Q: The target is the catalytic region of an integrase from Candidatus Scalindua japonica: MPRRKKVSKVKGRRICQNRTISKPDELWELDLKYGYIHGEERFYFILIIIDVFVRYVVNYHIGLSCTGKDLVLALNIAVEKHKLDTNQLIIRSDNGSQMTSKVFIKNMESYNNEVIHELIPPATPNKNAHVEAFNSILEIEFMQVRYFHSYGQAYDETIEFIDKYNTERIHGLLNWNTPIEARKAYLNGGNLG

The starting nanobody, numbered sequentially along its chain, is: QVQLQESGGGLVQPGGSLRLSCAASGRIYSNDMMSWFRQAPGKEREFVATAMVGSSQIFYADSVQGRFTVSRDNAKNTVYLQMNSLKPEDTAVYYCAIMEPDDGYLEYKYWGQGTQVTVSS

Predicted starting complex, target first:
Amino acid sequence: MPRRKKVSKVKGRRICQNRTISKPDELWELDLKYGYIHGEERFYFILIIIDVFVRYVVNYHIGLSCTGKDLVLALNIAVEKHKLDTNQLIIRSDNGSQMTSKVFIKNMESYNNEVIHELIPPATPNKNAHVEAFNSILEIEFMQVRYFHSYGQAYDETIEFIDKYNTERIHGLLNWNTPIEARKAYLNGGNLG
Amino acid sequence: QVQLQESGGGLVQPGGSLRLSCAASGRIYSNDMMSWFRQAPGKEREFVATAMVGSSQIFYADSVQGRFTVSRDNAKNTVYLQMNSLKPEDTAVYYCAIMEPDDGYLEYKYWGQGTQVTVSS
């Protein structure tokens, strides 16, 4: 981990804490998953940014690589698309190598405390529970039932799965709405009916 | 620097079972993968199975699917390979490796010294 650097210090990382979340864009969780490309015998990255309140995938990165720059780009696009006026957004992740990169840390500093990163420590019962629920769905309904001949196929089908998850999958905890329906309802000042 | 130590190899009859262990020391990140490879004499090294350190993701090569099972001990940074219904073609030196992102690209940077598995009557 590049913590050393000449006298310049990486700011202490915030540890996750219990939080009450009452609306979209208060807490997002990040996770990195790998897919396998059987026909090419290699892996690809699936980076997910999910809004935990409405279980909505706000953005993602899919590629044969996933650098700190890729994470920053995906995050900045998500932040730009959402209104973050006076509200503080919390971003949670485990301690993956992308989350310890200089480019990611510098990007978090550039948000001037409007977007804050919280670390989930190793071996913690309070892990990325909402991302883990999404990852279970991705694994069971997509990864375990597909055989990918090429990266192009894997890329296209992964995007399609994520888009359908947001637009078509109903959840009991969302009062049987899809993630995008729930998000729209709350962002328009409503509640789920 | 990560160091990997395999154990559990041996001689077994066809249809038998073995359990391999790979203990890792050093810094392991949640987005790393602990993988098993094998190399038979005169053949290229081939992928067997992998488990992601920070998640439940597990992948198997087609040739071992349904016969081999990967598991991890979260407290010991140890991955196991349970090999059932062993066949003579499973005879190989089995290697443990760590795949980790290097500047965002997956790379097998650390390898163990290997443990011999021999399946013969």

All structures and outcomes here are computational predictions, with no experimental measurements behind them.

What does Tyr105→Arg, in the nanobody's CDR3, do?

A: The mutant ranks better and becomes the running best. Tyr105 rests against the target's Ser65, whereas the arginine only grazes it. Over in CDR1, the binder's Ser30 gains hydrogen bonds to the backbone of target Asn95 and Gly96, so the benefit may be indirect.

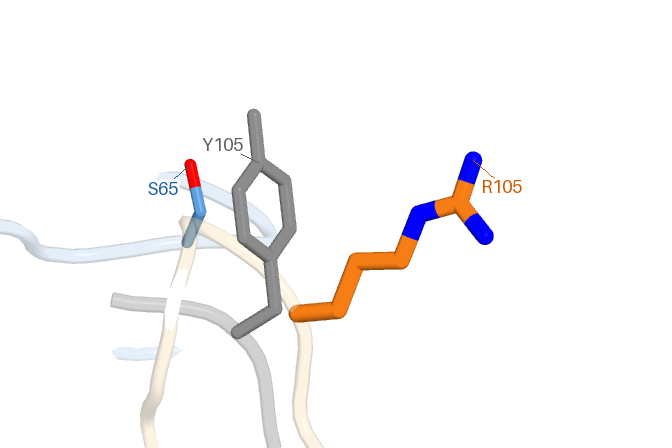
Tyr105→Arg beside target Ser65, with the old side chain in gray, the new one in orange and the target residue in blue. The close-ups each come from a single predicted structure, whose polar contacts are dashed; the description keeps to bonds found in a majority of the models.

Q: With Arg105 in place, how does Tyr29→Phe in CDR1 fare?

A: It ranks worse, so Tyr29 stays. The tyrosine lies against the target's Gly96, Ser97 and Thr100, and with phenylalanine the nanobody cannot be placed reliably. Only a hydroxyl is removed, which suggests that this polar patch suits a ring with a polar tip.

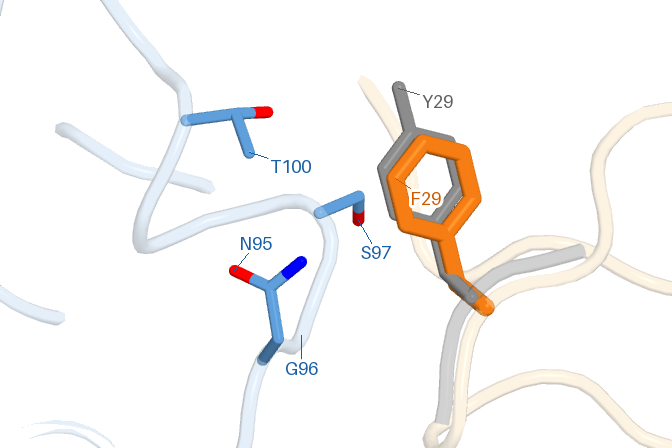
Tyr29→Phe with target Asn95, Gly96, Ser97 and Thr100.

Q: And Ser30→Ile, next door?

A: This also ranks worse and is dropped. Ser30 hydrogen-bonds to the target's Asp94 and to the backbone of Asn95 and Gly96. An isoleucine side chain cannot make those bonds, which may be why the mutant's position on the target is uncertain.

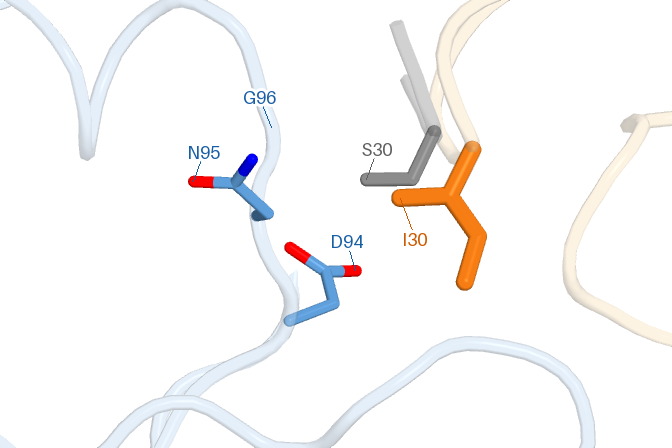
Ser30→Ile with target Asp94, Asn95 and Gly96.

Q: What happens with Tyr108→Leu in CDR3?

A: The design ranks better, and Leu108 is carried forward. The tyrosine just brushes the target's Phe43, and the smaller leucine makes no lasting contact with the target. The contacts do not explain the gain.

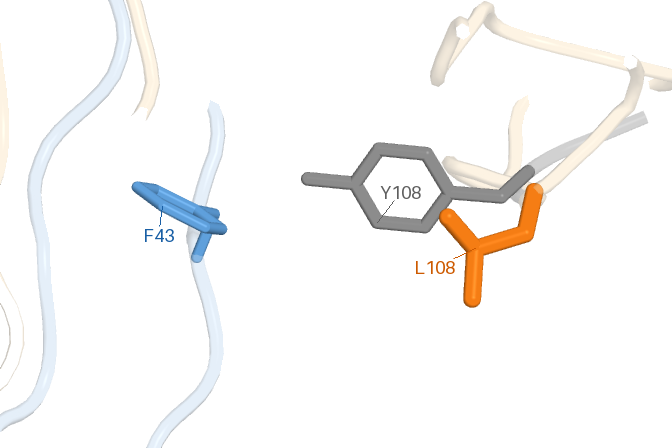
Tyr108→Leu near target Phe43.

Q: How about Pro101→Val, in the same loop?

A: It ranks about the same, and the running best keeps its proline. Both residues sit against the target's Phe45, so either small nonpolar side chain seems able to cover that ring.

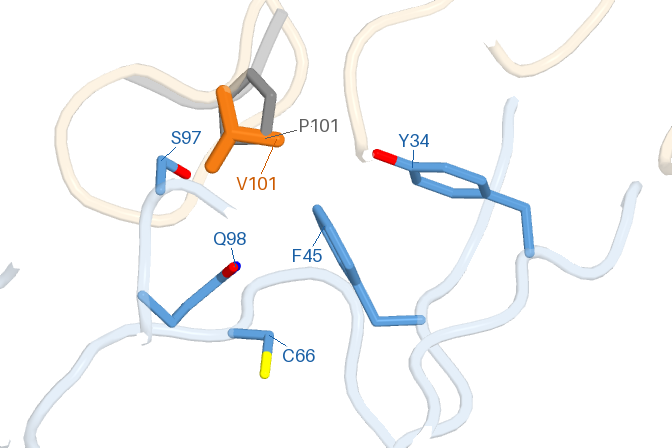
Pro101→Val with target Tyr34, Phe45, Cys66, Ser97 and Gln98.

Q: What comes of Asn31→Gly in CDR1?

A: That mutant ranks worse and is set aside. Asn31 touches the target's Leu32 and Gly96 and hydrogen-bonds to its Ser97 and Gln98. Glycine keeps only the bond from its own backbone to target Tyr34. The binder's Pro101 also leaves target Phe45, and a new contact between binder Asp62 and target Tyr147 apparently does not make up for these losses.

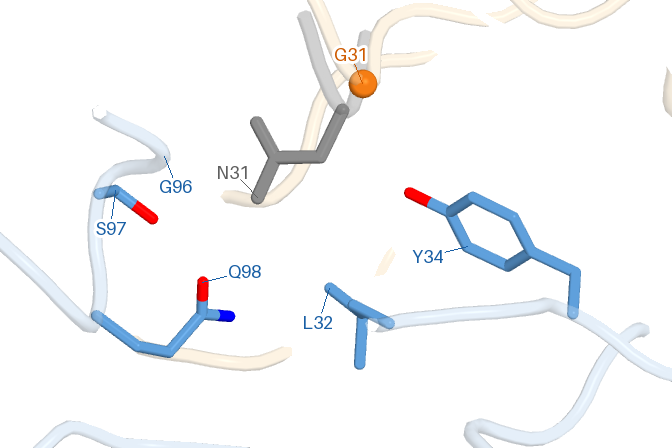
Asn31→Gly with target Leu32, Tyr34, Gly96, Ser97 and Gln98.

Q: What does Gly104→Tyr do in CDR3?

A: It ranks worse. Gly104 forms a backbone-to-backbone hydrogen bond with the target's Cys66, while tyrosine loses that bond and merely skims target Ser65. The binder's Pro101 picks up target Leu32 and Cys66, but binder Met33 and Leu106 both come off target Phe43, and Leu106 also leaves target Tyr34. The bulky ring seems to change how the nanobody sits.

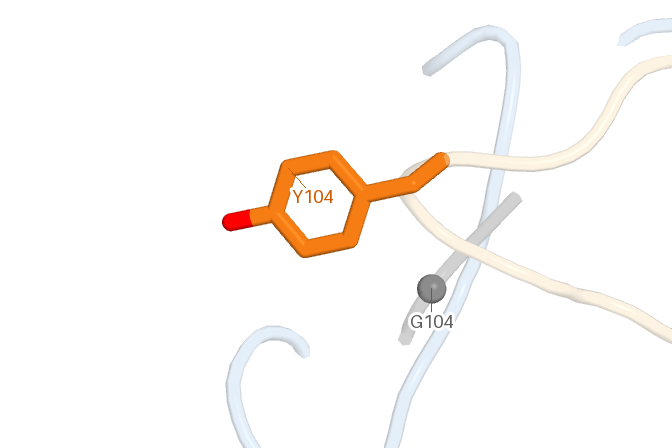
Gly104→Tyr, with the old binder laid onto the new pose and no target residue close enough to draw.

Q: And a smaller side chain there, Gly104→Val?

A: Valine ranks worse than the running best too. It has no stable contact with the target, and the bond to target Cys66 is gone. The binder's Met33 and Leu106 lose the same aromatic contacts, although its Pro101 reaches target Leu32. Even a modest side chain appears disruptive here.

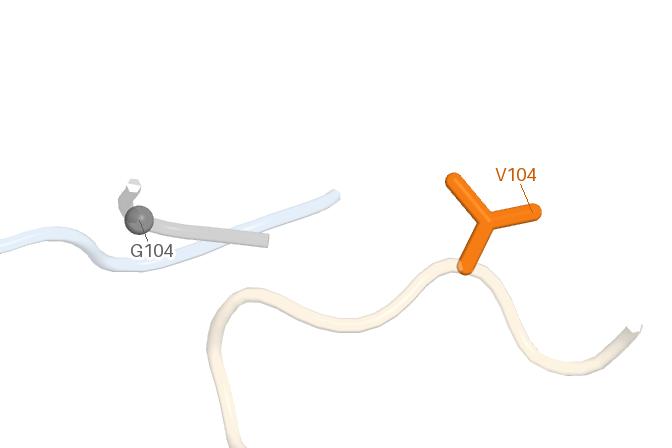
Gly104→Val, with the old binder superimposed on the new pose and no target residue within drawing range.

Q: What about Gly104→Phe?

A: Again the mutant ranks worse, so Gly104 remains. Phenylalanine makes only glancing contact with the target's Leu64. All three replacements lose the bond to target Cys66 and take binder Met33 off target Phe43. A likely reading is that glycine, being tiny and flexible, lets the two backbones meet.

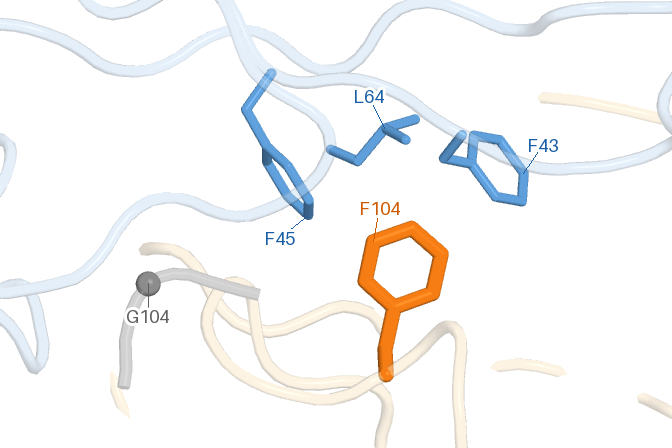
Gly104→Phe with target Phe43, Phe45 and Leu64, the old binder overlaid on the new pose.

Q: In CDR2, how does Thr50→Val turn out?

A: It ranks far worse and is not kept. Thr50 packs against the target's Phe43, and with valine no dependable binding arrangement emerges. Valine has nearly the same shape, with a methyl replacing the hydroxyl, and might seem a natural partner for an aromatic ring. The hydroxyl may support the nanobody's own structure, but the target contacts do not show why it matters.

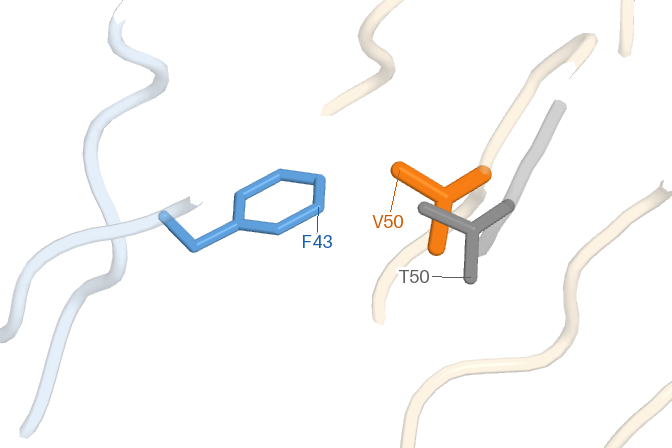
Thr50→Val beside target Phe43.

Q: Back in CDR3, what does Arg105→Met give?

A: The ranking is essentially unchanged, and Arg105 stays. Methionine settles against the target's Ser65, which arginine hardly reaches, yet the closer contact brings no evident benefit.

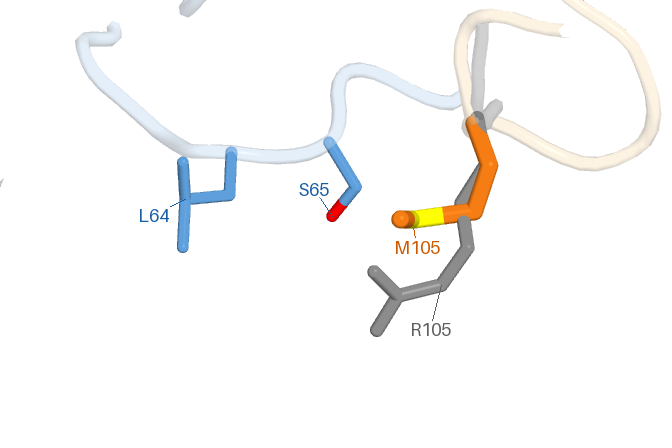
Arg105→Met with target Leu64 and Ser65.

Q: And Arg105→Tyr, which restores the starting residue?

A: It ranks about level with the running best, which keeps arginine. Tyrosine regains its contact with the target's Ser65. Arginine's earlier advantage does not reappear now that the binder carries Leu108, so any preference here may depend on the rest of the sequence.

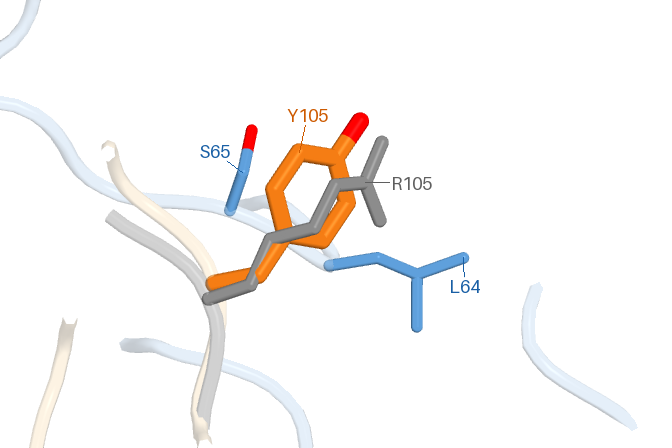
Arg105→Tyr with target Leu64 and Ser65.

Q: What is the effect of Met52→Val in CDR2?

A: This one ranks better and is the new running best. Both side chains lean on the target's Tyr34. Elsewhere, the binder's framework residue Asp62 gains contact with target Tyr147, while binder Asn31 loses its hydrogen bond to target Gln98. The shorter, less flexible valine may cover the ring while letting the nanobody settle a little differently.

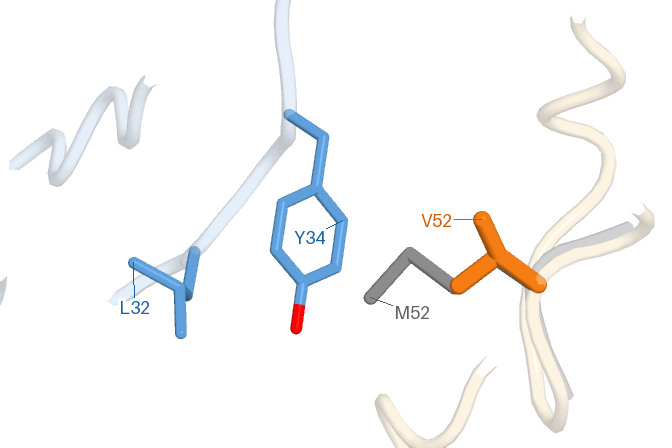
Met52→Val with target Leu32 and Tyr34.

Q: How does Asn31→Gly behave with Val52 present?

A: This time it ranks about the same, and Asn31 is retained. Glycine gives up contact with the target's Leu32 but keeps the backbone bond to its Tyr34, and binder Ser30 gains a hydrogen bond to target Asp94. Asn31 no longer bonds to target Ser97 or Gln98 in the running best, so there is probably less to lose than before.

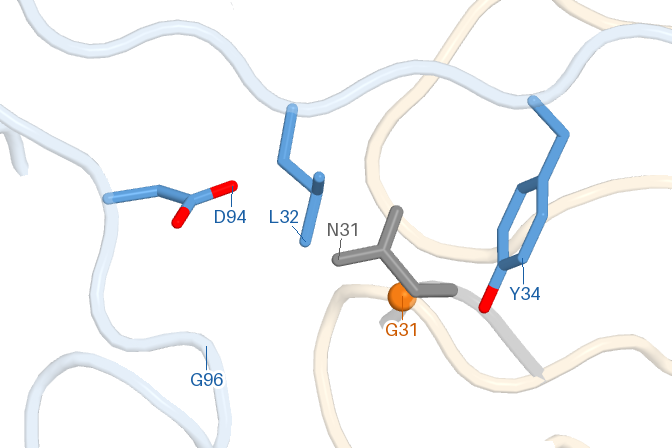
Asn31→Gly with target Leu32, Tyr34, Asp94 and Gly96.

Q: What about the CDR3 pair Pro101→Arg + Gly104→Leu?

A: The double mutant ranks far worse, and neither mutation is kept. Pro101 by now only brushes the target's Tyr34, Ser97 and Gln98. Arginine lies against target Leu32 and Gln98 and hydrogen-bonds to the latter, and binder Met99 gains contact with target Phe43. Leu104, however, loses the backbone bond and just grazes target Ser65, Cys66 and Thr67. That fits the other Gly104 replacements, though the two mutations' effects cannot be separated.

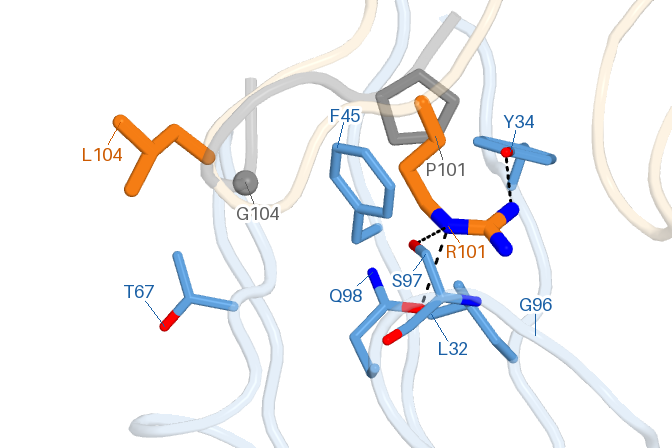
Pro101→Arg + Gly104→Leu among target residues including Leu32, Tyr34, Phe45, Thr67 and Gln98.

Q: And Phe59→Met + Gly104→Tyr, spanning CDR2 and CDR3?

A: That pair also ranks far worse and is discarded. Phe59 normally spreads across the target's Tyr34, Gly35, Tyr36 and Phe43, and Gly104 bonds to target Cys66. With both replaced, the prediction settles on no convincing complex. Losing the ring may add to the harm, but Tyr104 ranks worse alone in an earlier design, so methionine's share is unknown.

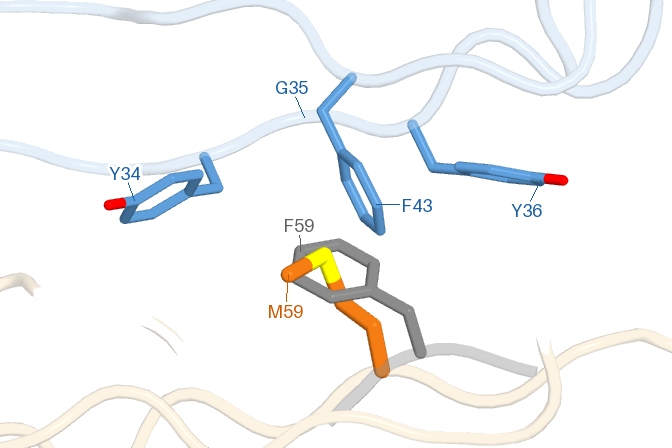
Phe59→Met with target Tyr34, Gly35, Tyr36 and Phe43.

Q: How does Ser30→Ile + Pro101→Val, in CDR1 and CDR3, come out?

A: Together they rank better, and both join the running best. At this stage Ser30 has no persistent target contact, whereas isoleucine rests on target Asp94. Valine trades proline's faint contacts for packing against target Phe45. Singly, before Val52 is present, Ile30 ranks worse and Val101 about the same. The difference may be that serine and proline have since lost the contacts they held then, but neither mutation can be credited alone.

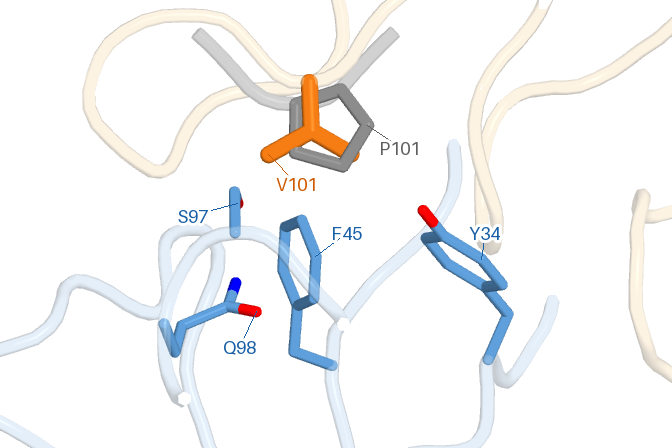
Pro101→Val with target Tyr34, Phe45, Ser97 and Gln98.

Q: What does Phe59→Val do in CDR2?

A: It ranks worse, so Phe59 stays. Valine still reaches the target's Tyr36 and Phe43 but not its Tyr34 or Gly35. Binder Asp62 also loses a hydrogen bond to target Tyr147, while binder Asn31 gains contact with target Leu32. Valine seems too small to span this aromatic surface.

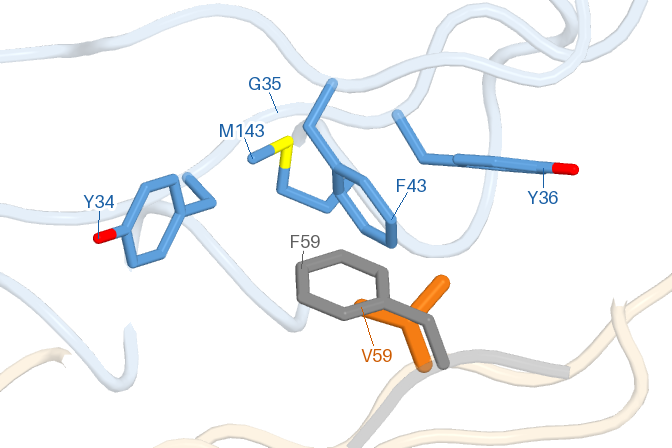
Phe59→Val with target Tyr34, Gly35, Tyr36, Phe43 and Met143.

Q: Which design is best overall?

A: The one carrying Ser30→Ile + Met52→Val + Pro101→Val + Tyr105→Arg + Tyr108→Leu. It ranks far better than the start, and its interface is predicted with confidence.

Its sequence is: QVQLQESGGGLVQPGGSLRLSCAASGRIYINDMMSWFRQAPGKEREFVATAVVGSSQIFYADSVQGRFTVSRDNAKNTVYLQMNSLKPEDTAVYYCAIMEVDDGRLELKYWGQGTQVTVSS

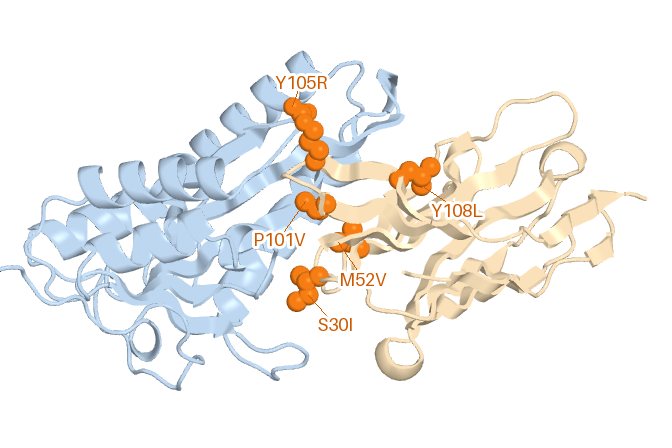
The whole final complex, with the target in pale blue, the binder in pale orange and the side chains that differ from the start as orange spheres.

Q: What does this target want from a binder?

A: The predictions favor mostly nonpolar cover for the target's aromatic Tyr34, Tyr36, Phe43 and Phe45. On the binder, that means a broad ring at position 59 and compact side chains such as valine at 52 and 101, alongside Met33, Phe47 and Leu106. Position 50 also meets this patch, but there threonine is strongly preferred to valine.

They also favor glycine at binder position 104, with its backbone bonded to target Cys66. Further hydrogen bonds link the binder's Asn31 backbone and Gln57 to target Tyr34, and binder Asp62 to target Tyr147. Binder positions 33, 47, 57, 62 and 106 are never varied, so their ideal side chains remain open.

Around that core, the binder's position 29 does better with tyrosine than phenylalanine, 108 does better with leucine than tyrosine, and 105 accepts arginine, methionine or tyrosine. Isoleucine at 30 is favored in the company of Val52 and Val101.

The predictions argue against adding a side chain at 104, shrinking Phe59, or removing the hydroxyl of Thr50 or Tyr29. They also disfavor replacing the binder's Ser30 or Asn31 while it is hydrogen-bonded to the target's Asp94 to Gln98 loop, though the same mutation can be worth revisiting once those bonds are gone.